The target was a glutaredoxin-like domain from Aliicoccus persicus, and its sequence was: MKLNFYTRNNCMNCDDGEIQLALALEDYPDVIVEKIDIDTSDALLQKYMLEVPVVEHRGKVIQYGQIDFVTILEYVEKNI

The binder was an antibody Fv, a heavy and a light variable domain, and its starting sequence was: VH: EVKLVESEGGLVQPGSSMKFSCTASGFTFSDRRMAWVRQVPGKGLEWVANILNELGPPDYLDSLKSRFIISRDNAKNILYLQMSSLKSEDTATYYCARFSRRKGLDYWGQGTTLTVSS VL: DIVMTQSQKFMSTSVGDRVSVTCKASQNVLRFLAWYQQKPGQSPKALIYSISKRASGVPDRFTGSGSGTDFTLTINNVQSEDLAYFCQQFFKLSSTFGGGTKLEIK

Backbone model:
């Protein structure tokens, strides 16, 4: 399983979201997280600038803005 | 088979220091959050501390964080608890345990007893 | 901190009985609730997790129920080795235990 984590620098919710994502995945070391800085692409900025942080799996947004480990853990348990 | 084995306990005087170790086997130790839990004789269980990463911030019971240090050596599969400025109220059996975000404390060691007595 | 309360410290019972051990959380802990069994001279053993799921090797005479803040461990056909039961919330990393319930078995 691979999750995309869309983020940017100087973003408190993004830093908090990364912590929550790590907590959710403690039992799942084989889940790969690709951290994607939206500031590297105008297309990503256009899509996600108002939503970051965004956790996405196979094109589906699981959670955005305020990430909590419960939501992510439930998704991973159900879909792994 | 998951196995957690604590080091030998002891009798110490108030103000002394003591270090417990817990040797883990049967799982990928570096992947798992580990905890110390203690039990005063005839009483309930108390969460002492937990740690996920060698360099990451551990979590402590607030009343103990100034005196107790949890650490781990992932190369040796050993969890540690360094205890200083010991008080009689620290007299307890100390358990090494493995934490799961899904299941809580799924495996426990046999326990090791600390007695702090004048 | 989330306070876990087991209001009954001791419960008298007999082999073959059905007993219910209660646990109350000071706030919603969702499904992050576990039960542990401890026999005399032994370490605690995982019994129930996620409110109602039995740990590996736990017989079906142990049943967990409840939601949010109010939880019950039901023990059918009490055995002579059934002794102490603890609830735990692990919703927060500053995890807490109930005070425990000890069965006095005749």
């Amino acid at each position: 399983m691979k999750l995309n984590f869309y983020t940017r620098n100087n973003c408190m919710n993004c830093d908090d979201g990364e912590i929550q994502l790590a907590l959710a995945l403690e039992d799942y070391p084989d889940v790969i997280v690709e951290k994607i800085d939206i500031d590297t692409s105008d297309a990503l900025l256009q899509k996600y600038m108002l939503e970051v942080p965004v956790v996405e799996h196979r094109g589906k947004v699981i959670q955005y803005g305020q990430i909590d480990f419960v939501t992510i853990l439930e998704y991973v348990e159900k879909n792994i | 088979e998951v196995k957690l084995v604590e080091s030998e306990g002891g009798l110490v005087q108030p103000g002394s220091s003591m270090k417990f170790s817990c040797t883990a086997s049967g799982f990928t130790f570096s992947d798992r959050r580990m905890a110390w839990v203690r039990q005063v004789p005839g009483k309930g269980l108390e969460w002492v501390a937990n740690i996920l990463n060698e360099l990451g911030p551990p979590d402590y019971l607030d009343s103990l964080k100034s005196r107790f240090i949890i650490s781990r050596d992932n190369a040796k599969n050993i969890l540690y608890l360094q205890m200083s400025s010991l008080k009689s109220e620290d007299t307890a059996t100390y358990y090494c345990a493995r934490f799961s975000r899904r299941k809580g404390l799924d495996y426990w060691g046999q326990g090791t007893t600390l007695t702090v007595s004048s | 901190d989330i306070v876990m309360t087991q209001s009954q410290k001791f419960m008298s019972t007999s082999v073959g009985d059905r007993v219910s051990v209660t646990c109350k959380a000071s706030q919603n802990v969702l499904r992050f609730l576990a039960w542990y069994q401890q026999k005399p001279g032994q370490s605690p053993k995982a019994l129930i997790y996620s409110i109602s799921k039995r740990a590996s090797g736990v017989p079906d005479r142990f049943t967990g129920s409840g939601s949010g803040t109010d939880f019950t461990l039901t023990i059918n056909n009490v055995q002579s080795e059934d002794l102490a039961y603890f609830c735990q919330q692990f919703f927060k990393l500053s995890s807490t235990f109930g005070g425990g319930t000890k069965l006095e078995i005749k």

Residues are numbered sequentially along each chain. Every structure here was modelled, and every change in binding was judged by a structure prediction model, not measured in a lab.

The starting design sat over an acidic loop and the helix surfaces beside it. On the heavy chain, Arg33 (CDR-H1) and Arg101 (CDR-H3) formed salt bridges with target Glu26. Ser100 hydrogen-bonded to target Asp27, as did the backbones of Arg101 and Arg102. Asp31 lay against target Pro29, and Leu52 (CDR-H2) against Glu26. On the light chain, Leu30, Phe32 (both CDR-L1) and Phe91 (CDR-L3) covered target Phe69, Val70 and Leu73, Leu93 (CDR-L3) rested on target Leu23, and Arg31 paired with target Glu77. Each candidate below was built on the running best.

Against the running best, heavy serine 100 to histidine with light leucine 30 to tyrosine likely lost on binding. His100 kept the hydrogen bond to target Asp27 and leaned on it as well, but Tyr30 had only slight contact with target Val70, where Leu30 had packed. Heavy Arg102 lost its backbone hydrogen bond to Asp27, and light Arg31 its salt bridge with Glu77. Perhaps the bulkier side chains disturbed their neighbors. Neither mutation was kept.

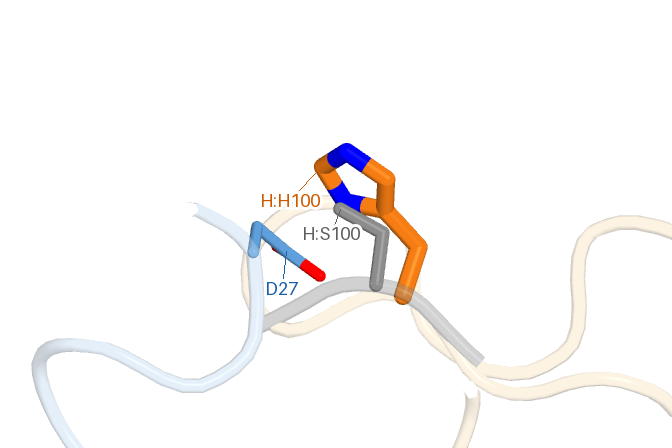
Heavy serine 100 to histidine beside target Asp27, with the old side chain in gray, the new one in orange and the target in blue. Here and below, any dashes link polar atoms that lie close in one sampled model; some don't hold up in repeat predictions, and the text doesn't count them.

The candidate with heavy arginine 33 to valine was predicted to underperform the running best by a wide margin. Arg33, in CDR-H1, had made a salt bridge with target Glu26. With valine there, the model could no longer place the complex with confidence. Valine has no charge to offer an acidic residue, which probably explains much of the loss. Arginine stayed.

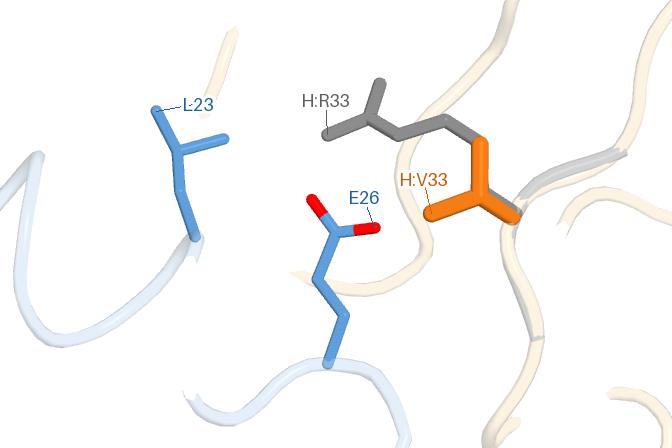
Heavy arginine 33 to valine, laid onto the earlier design's pose, near target Leu23 and Glu26.

Per the model, light lysine 92 to glycine probably boosted affinity for the target. Lys92, in CDR-L3, had made no steady contact, and Gly92 only grazed target Leu23 and Phe69. Elsewhere, heavy Phe99 now packed against Glu26 and heavy Arg101 against Leu73, while heavy Arg102 let go of Tyr28. A long, charged side chain probably had little to gain beside a leucine and a phenylalanine. Gly92 was carried forward into the new running best.

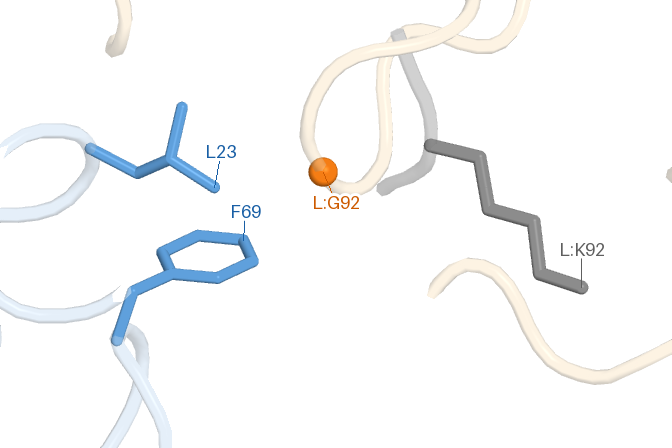
Light lysine 92 to glycine near target Leu23 and Phe69.

My guess is that heavy phenylalanine 99 to leucine with light leucine 30 to glutamate weakened binding severely. Leu99 had much less contact with target Glu26 than Phe99 had. Glu30 still lay against target Val70, though a charged group is a poor match for valine. Heavy Arg101 added packing on Glu26, but heavy Asp31 lost Pro29. The pair was tested together, so the blame can't be divided, and both were dropped.

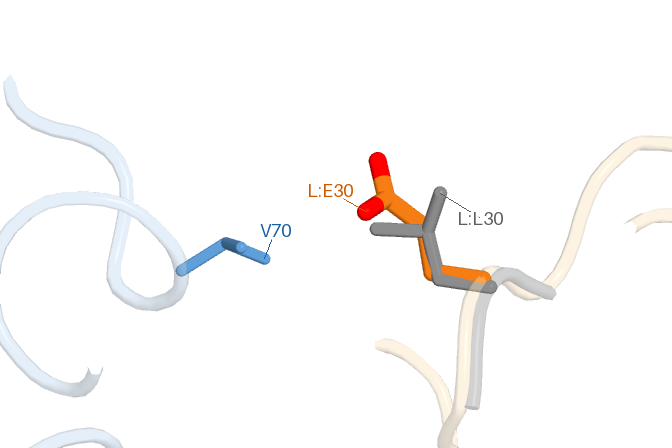
Light leucine 30 to glutamate beside target Val70.

Against the running best, light leucine 93 to aspartate likely lost on binding, and heavily. Leu93, in CDR-L3, had packed on target Leu23, one greasy side chain against another. With aspartate the model found no trustworthy placement for the complex. The likely reason is that a negative charge is badly suited to a leucine surface. Leu93 was retained.

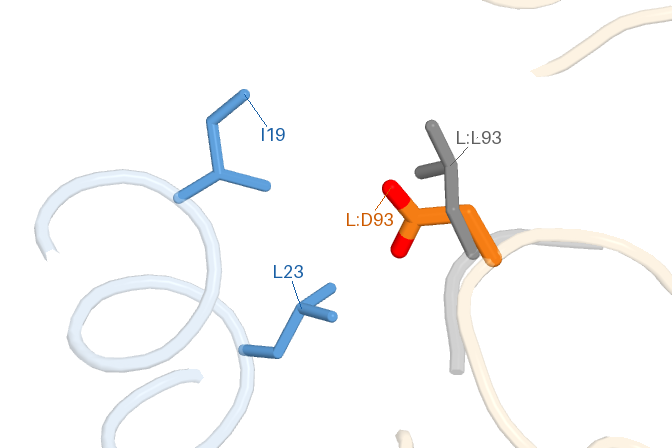
Light leucine 93 to aspartate, laid onto the earlier design's pose, near target Ile19 and Leu23.

The candidate with heavy aspartate 31 to glutamate and light glycine 92 to glutamine was predicted to underperform the running best. Glu31 kept its packing on target Pro29, while Gln92 had no steady contact in place of glycine's faint one. Heavy Leu52 gained Glu26 and heavy Arg102 gained Tyr28 and Glu77, but heavy Phe99 lost Glu26 and heavy Arg101 lost Leu73. With contacts moving both ways, the cause is unclear. The running best kept Asp31 and Gly92.

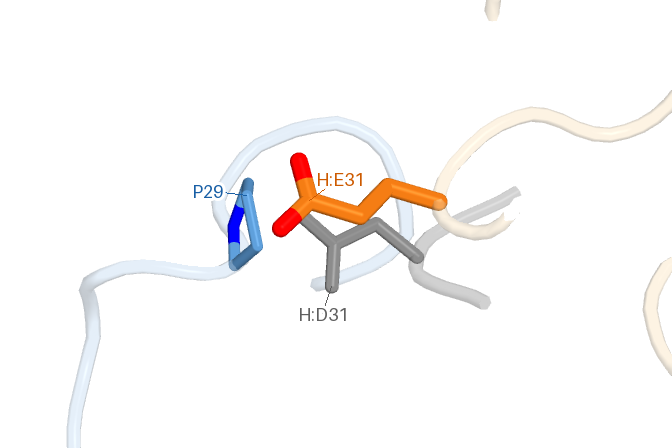
Heavy aspartate 31 to glutamate beside target Pro29.

Per the model, heavy glutamate 54 to tyrosine with heavy proline 57 to valine probably boosted affinity for the target. Neither original CDR-H2 residue had touched the target steadily. Tyr54 packed on target Ala22 and Val33, and Val57 lightly met Ile19. Nearby, heavy Leu55 reached Glu18 and Ile19, and heavy Arg33 added packing on Glu26. Swapping a charged side chain for an aromatic one probably suited this largely nonpolar patch, though the two mutations were never separated. Both joined the running best.

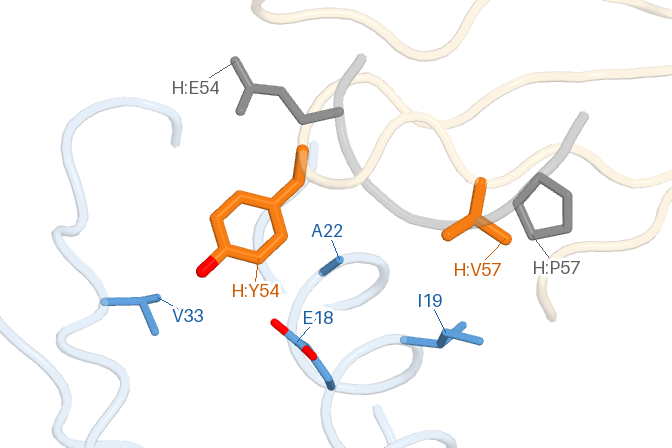
Heavy glutamate 54 to tyrosine and proline 57 to valine near target Glu18, Ile19, Ala22 and Val33.

My guess is that light phenylalanine 91 to leucine with light glycine 92 to arginine weakened binding. Phe91 had packed on target Phe69 and Val70, whereas Leu91 and Arg92 each only brushed Phe69. Heavy Arg101 also lost its salt bridge with Glu26, and heavy Tyr54 and Leu55 lost packing on the helix. Leucine is smaller than phenylalanine and not aromatic, so it probably covered less of the surface. Phe91 and Gly92 remained.

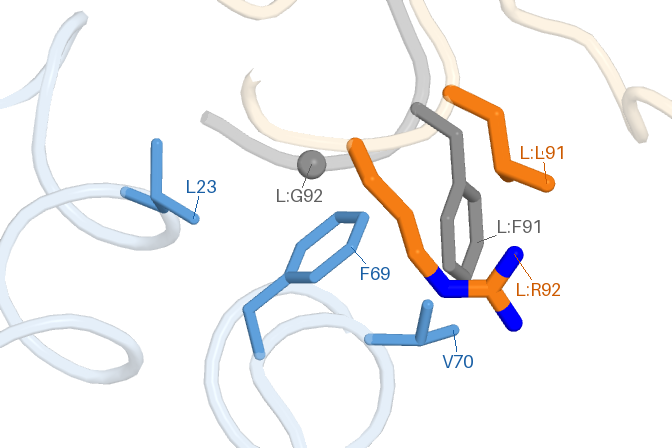
Light phenylalanine 91 to leucine and glycine 92 to arginine near target Leu23, Phe69 and Val70.

Against the running best, heavy arginine 101 to glycine with light leucine 93 to glycine likely lost on binding by a large margin. Arg101 had combined a salt bridge with target Glu26, a backbone hydrogen bond to Asp27 and packing on Phe69 and Leu73. Gly101 kept only backbone hydrogen bonds, to Glu26 and Asp27, and Gly93 scarcely met Leu23. A new salt bridge from heavy Arg32 to Asp27 evidently didn't compensate. Removing two contact side chains at once probably cost too much, and neither glycine was kept.

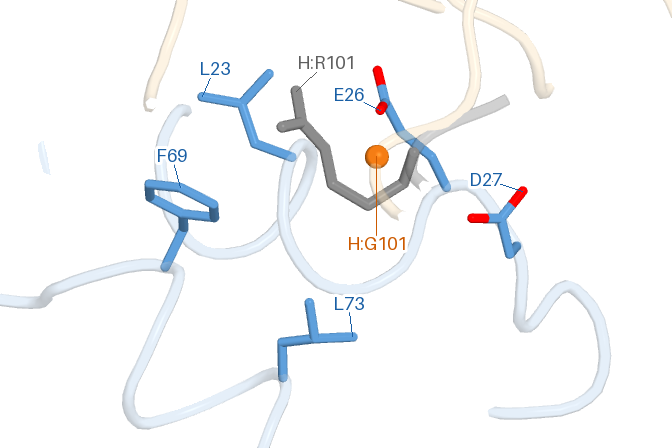
Heavy arginine 101 to glycine near target Leu23, Glu26, Asp27, Phe69 and Leu73.

The candidate with heavy arginine 101 to asparagine and light arginine 31 to lysine was predicted to underperform the running best. The Asn101 side chain hydrogen-bonded to the backbone of target Leu23 and packed on Glu26, but the salt bridge and the packing on Phe69 and Leu73 were gone. Lys31 had only slight contact with Glu77, where Arg31 had formed a salt bridge. Asparagine is short and uncharged, so it probably replaced too little of what arginine did. Both arginines stayed.

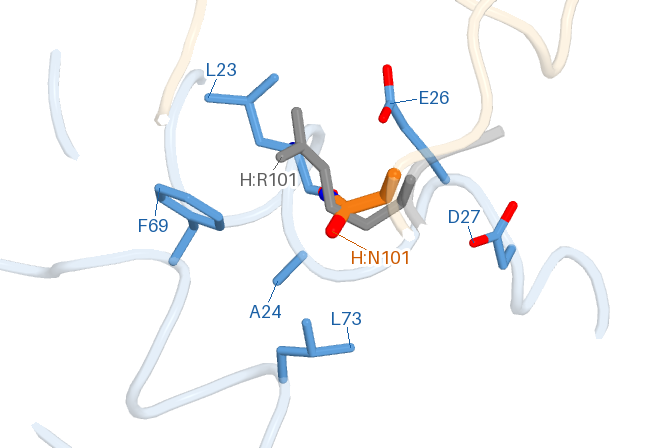
Heavy arginine 101 to asparagine near target Leu23, Ala24, Glu26, Asp27, Phe69 and Leu73.

Per the model, heavy leucine 52 to phenylalanine with heavy leucine 55 to alanine probably lowered affinity for the target. Phe52 packed on target Leu23 and Glu26, firmer contact than Leu52 had made. Ala55, however, held nothing steadily, where Leu55 had covered Glu18, Ile19 and Ala22. Alanine's small side chain probably left that helix less covered, though the pair can't be untangled. Neither was adopted.

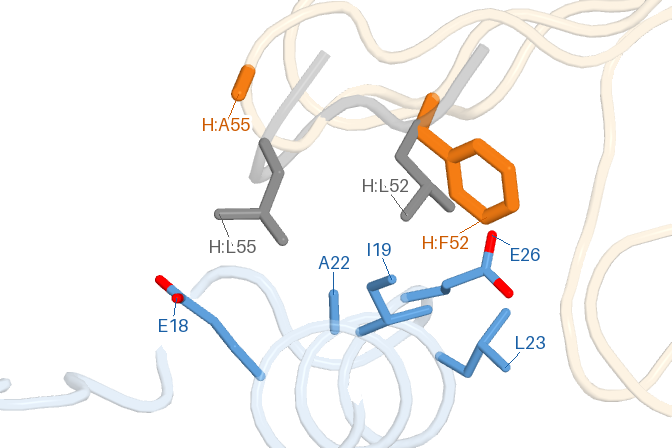
Heavy leucine 52 to phenylalanine and leucine 55 to alanine near target Glu18, Ile19, Ala22, Leu23 and Glu26.

My guess is that heavy arginine 101 to glutamine with light arginine 31 to lysine left binding about unchanged. Gln101 gave up the salt bridge but kept its packing on target Phe69 and made a backbone hydrogen bond to Glu26. Lys31 held its salt bridge with Glu77 this time. The asparagine candidate carried the same lysine, so glutamine looks the better stand-in, perhaps because it is longer. With no predicted gain, the running best was unchanged.

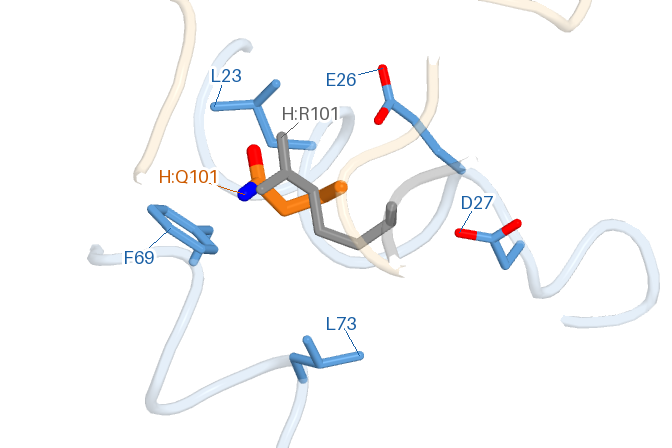
Heavy arginine 101 to glutamine near target Leu23, Glu26, Asp27, Phe69 and Leu73.

Against the running best, heavy phenylalanine 99 to histidine with heavy arginine 101 to tryptophan likely lost on binding, again by a wide margin. Trp101 looked busy: it packed on target Leu23, Glu26, Asp27 and Phe69 and hydrogen-bonded to Glu26. Yet it carried no positive charge for Glu26, and His99 met that residue only weakly. Many contacts, then, did not mean stronger predicted binding. Phe99 and Arg101 were kept.

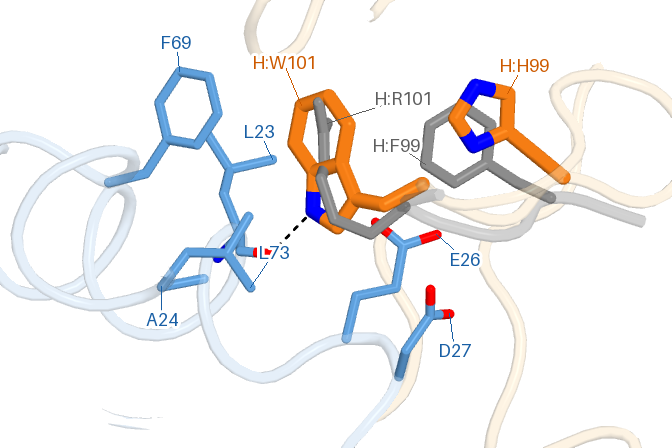
Heavy phenylalanine 99 to histidine and arginine 101 to tryptophan near target Leu23, Ala24, Glu26, Asp27, Phe69 and Leu73.

The candidate with heavy leucine 55 to methionine and heavy arginine 102 to lysine was predicted to outbind the running best. Met55 made no steady contact, though Leu55 had packed on target Glu18, Ile19 and Ala22. Neighboring Tyr54 took up part of that surface, hydrogen-bonding to Glu18 and packing on it and on Ile19. Lys102 kept the backbone hydrogen bond to Asp27, which doesn't depend on the side chain. The contacts don't show which mutation mattered more. Both were carried forward.

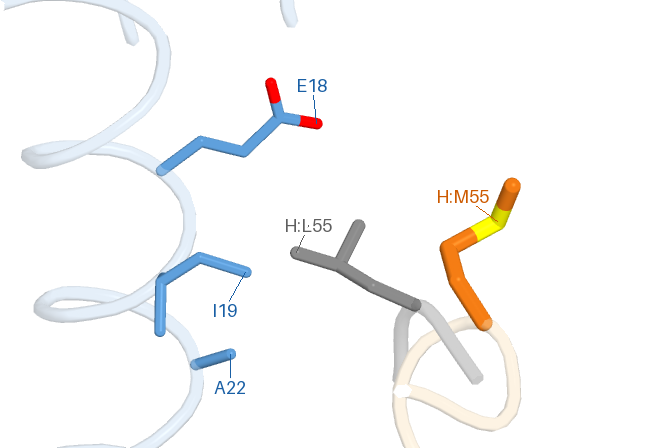
Heavy leucine 55 to methionine near target Glu18, Ile19 and Ala22.

Per the model, heavy aspartate 31 to glutamate with light leucine 30 to glycine probably did not alter affinity for the target appreciably. Glu31 packed on target Pro29 just as Asp31 had, while Gly30 gave up the packing on Val70. That contact was probably worth little on its own. The running best stood as before.

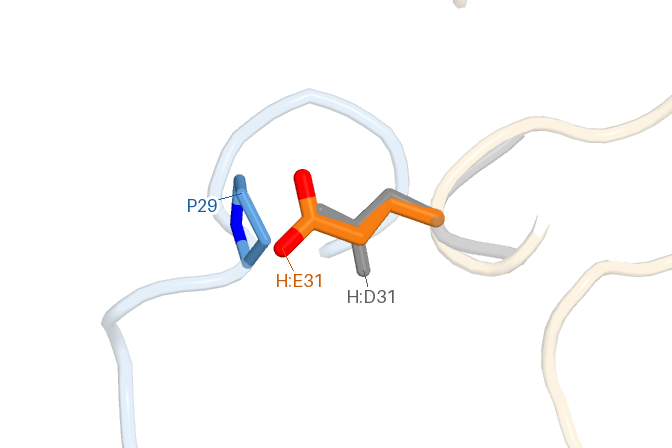
Heavy aspartate 31 to glutamate beside target Pro29.

My guess is that heavy leucine 52 to isoleucine with heavy phenylalanine 99 to asparagine weakened binding drastically. Ile52 only skimmed target Ile19 and Ala22, where Leu52 had packed on Leu23, and Asn99 barely met Glu26. Heavy Arg32 gained a salt bridge with Asp27, but Tyr54 lost Ile19. Asparagine is small and polar, probably a poor replacement for a large aromatic ring. Both mutations were left out.

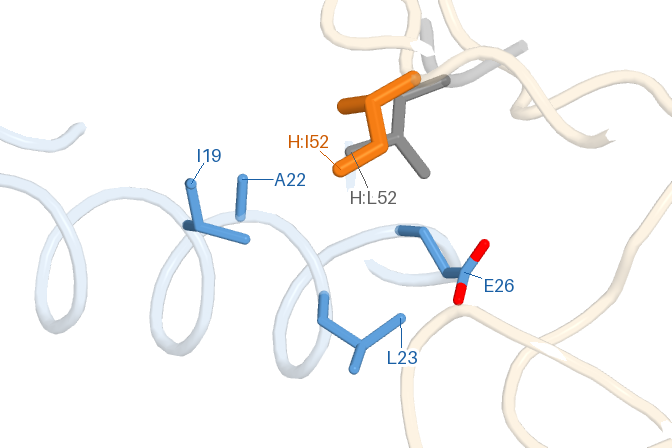
Heavy leucine 52 to isoleucine near target Ile19, Ala22, Leu23 and Glu26.

The overall best was therefore the candidate carrying light Gly92 and heavy Tyr54, Val57, Met55 and Lys102, predicted to bind far better than the starting design: VH: EVKLVESEGGLVQPGSSMKFSCTASGFTFSDRRMAWVRQVPGKGLEWVANILNYMGVPDYLDSLKSRFIISRDNAKNILYLQMSSLKSEDTATYYCARFSRKKGLDYWGQGTTLTVSS VL: DIVMTQSQKFMSTSVGDRVSVTCKASQNVLRFLAWYQQKPGQSPKALIYSISKRASGVPDRFTGSGSGTDFTLTINNVQSEDLAYFCQQFFGLSSTFGGGTKLEIK

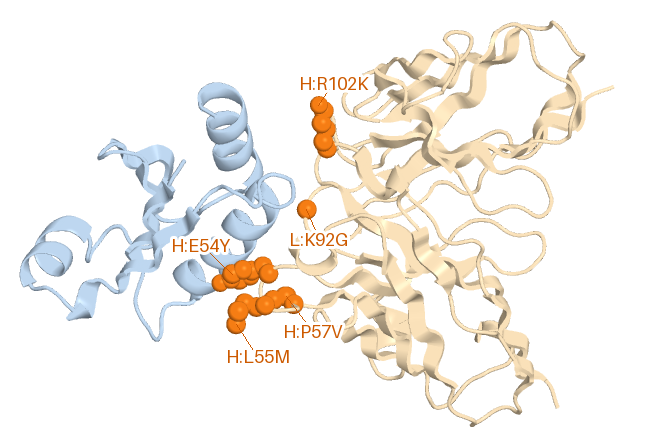
The whole final complex, with the target in pale blue, the binder in pale orange and the side chains that differ from the start as orange spheres.

Taken together, the predictions favor a binder that meets this target's acidic loop with positive charge and its helices with nonpolar and aromatic side chains. Heavy Arg33 is the clearest case, since losing it alone was predicted to be very costly. Heavy 101 also favors arginine; glutamine seemed tolerable, while glycine, asparagine and tryptophan all came in losing pairs. Heavy 99 favors phenylalanine, as leucine, histidine and asparagine each appeared in badly losing pairs. On the light chain, position 93 wants a nonpolar side chain and should avoid acid, position 91 seems to want an aromatic, and position 92 favors glycine. Light 31 should stay positive to face Glu77. In CDR-H2, tyrosine at 54 and valine at 57 are favored as a pair, and leucine remains the safest choice at 52. Heavy 31 accepts either acid, and light 30 can apparently shrink to glycine, though glutamate there is best avoided. Where mutations were tested only together, these remain leanings rather than rules.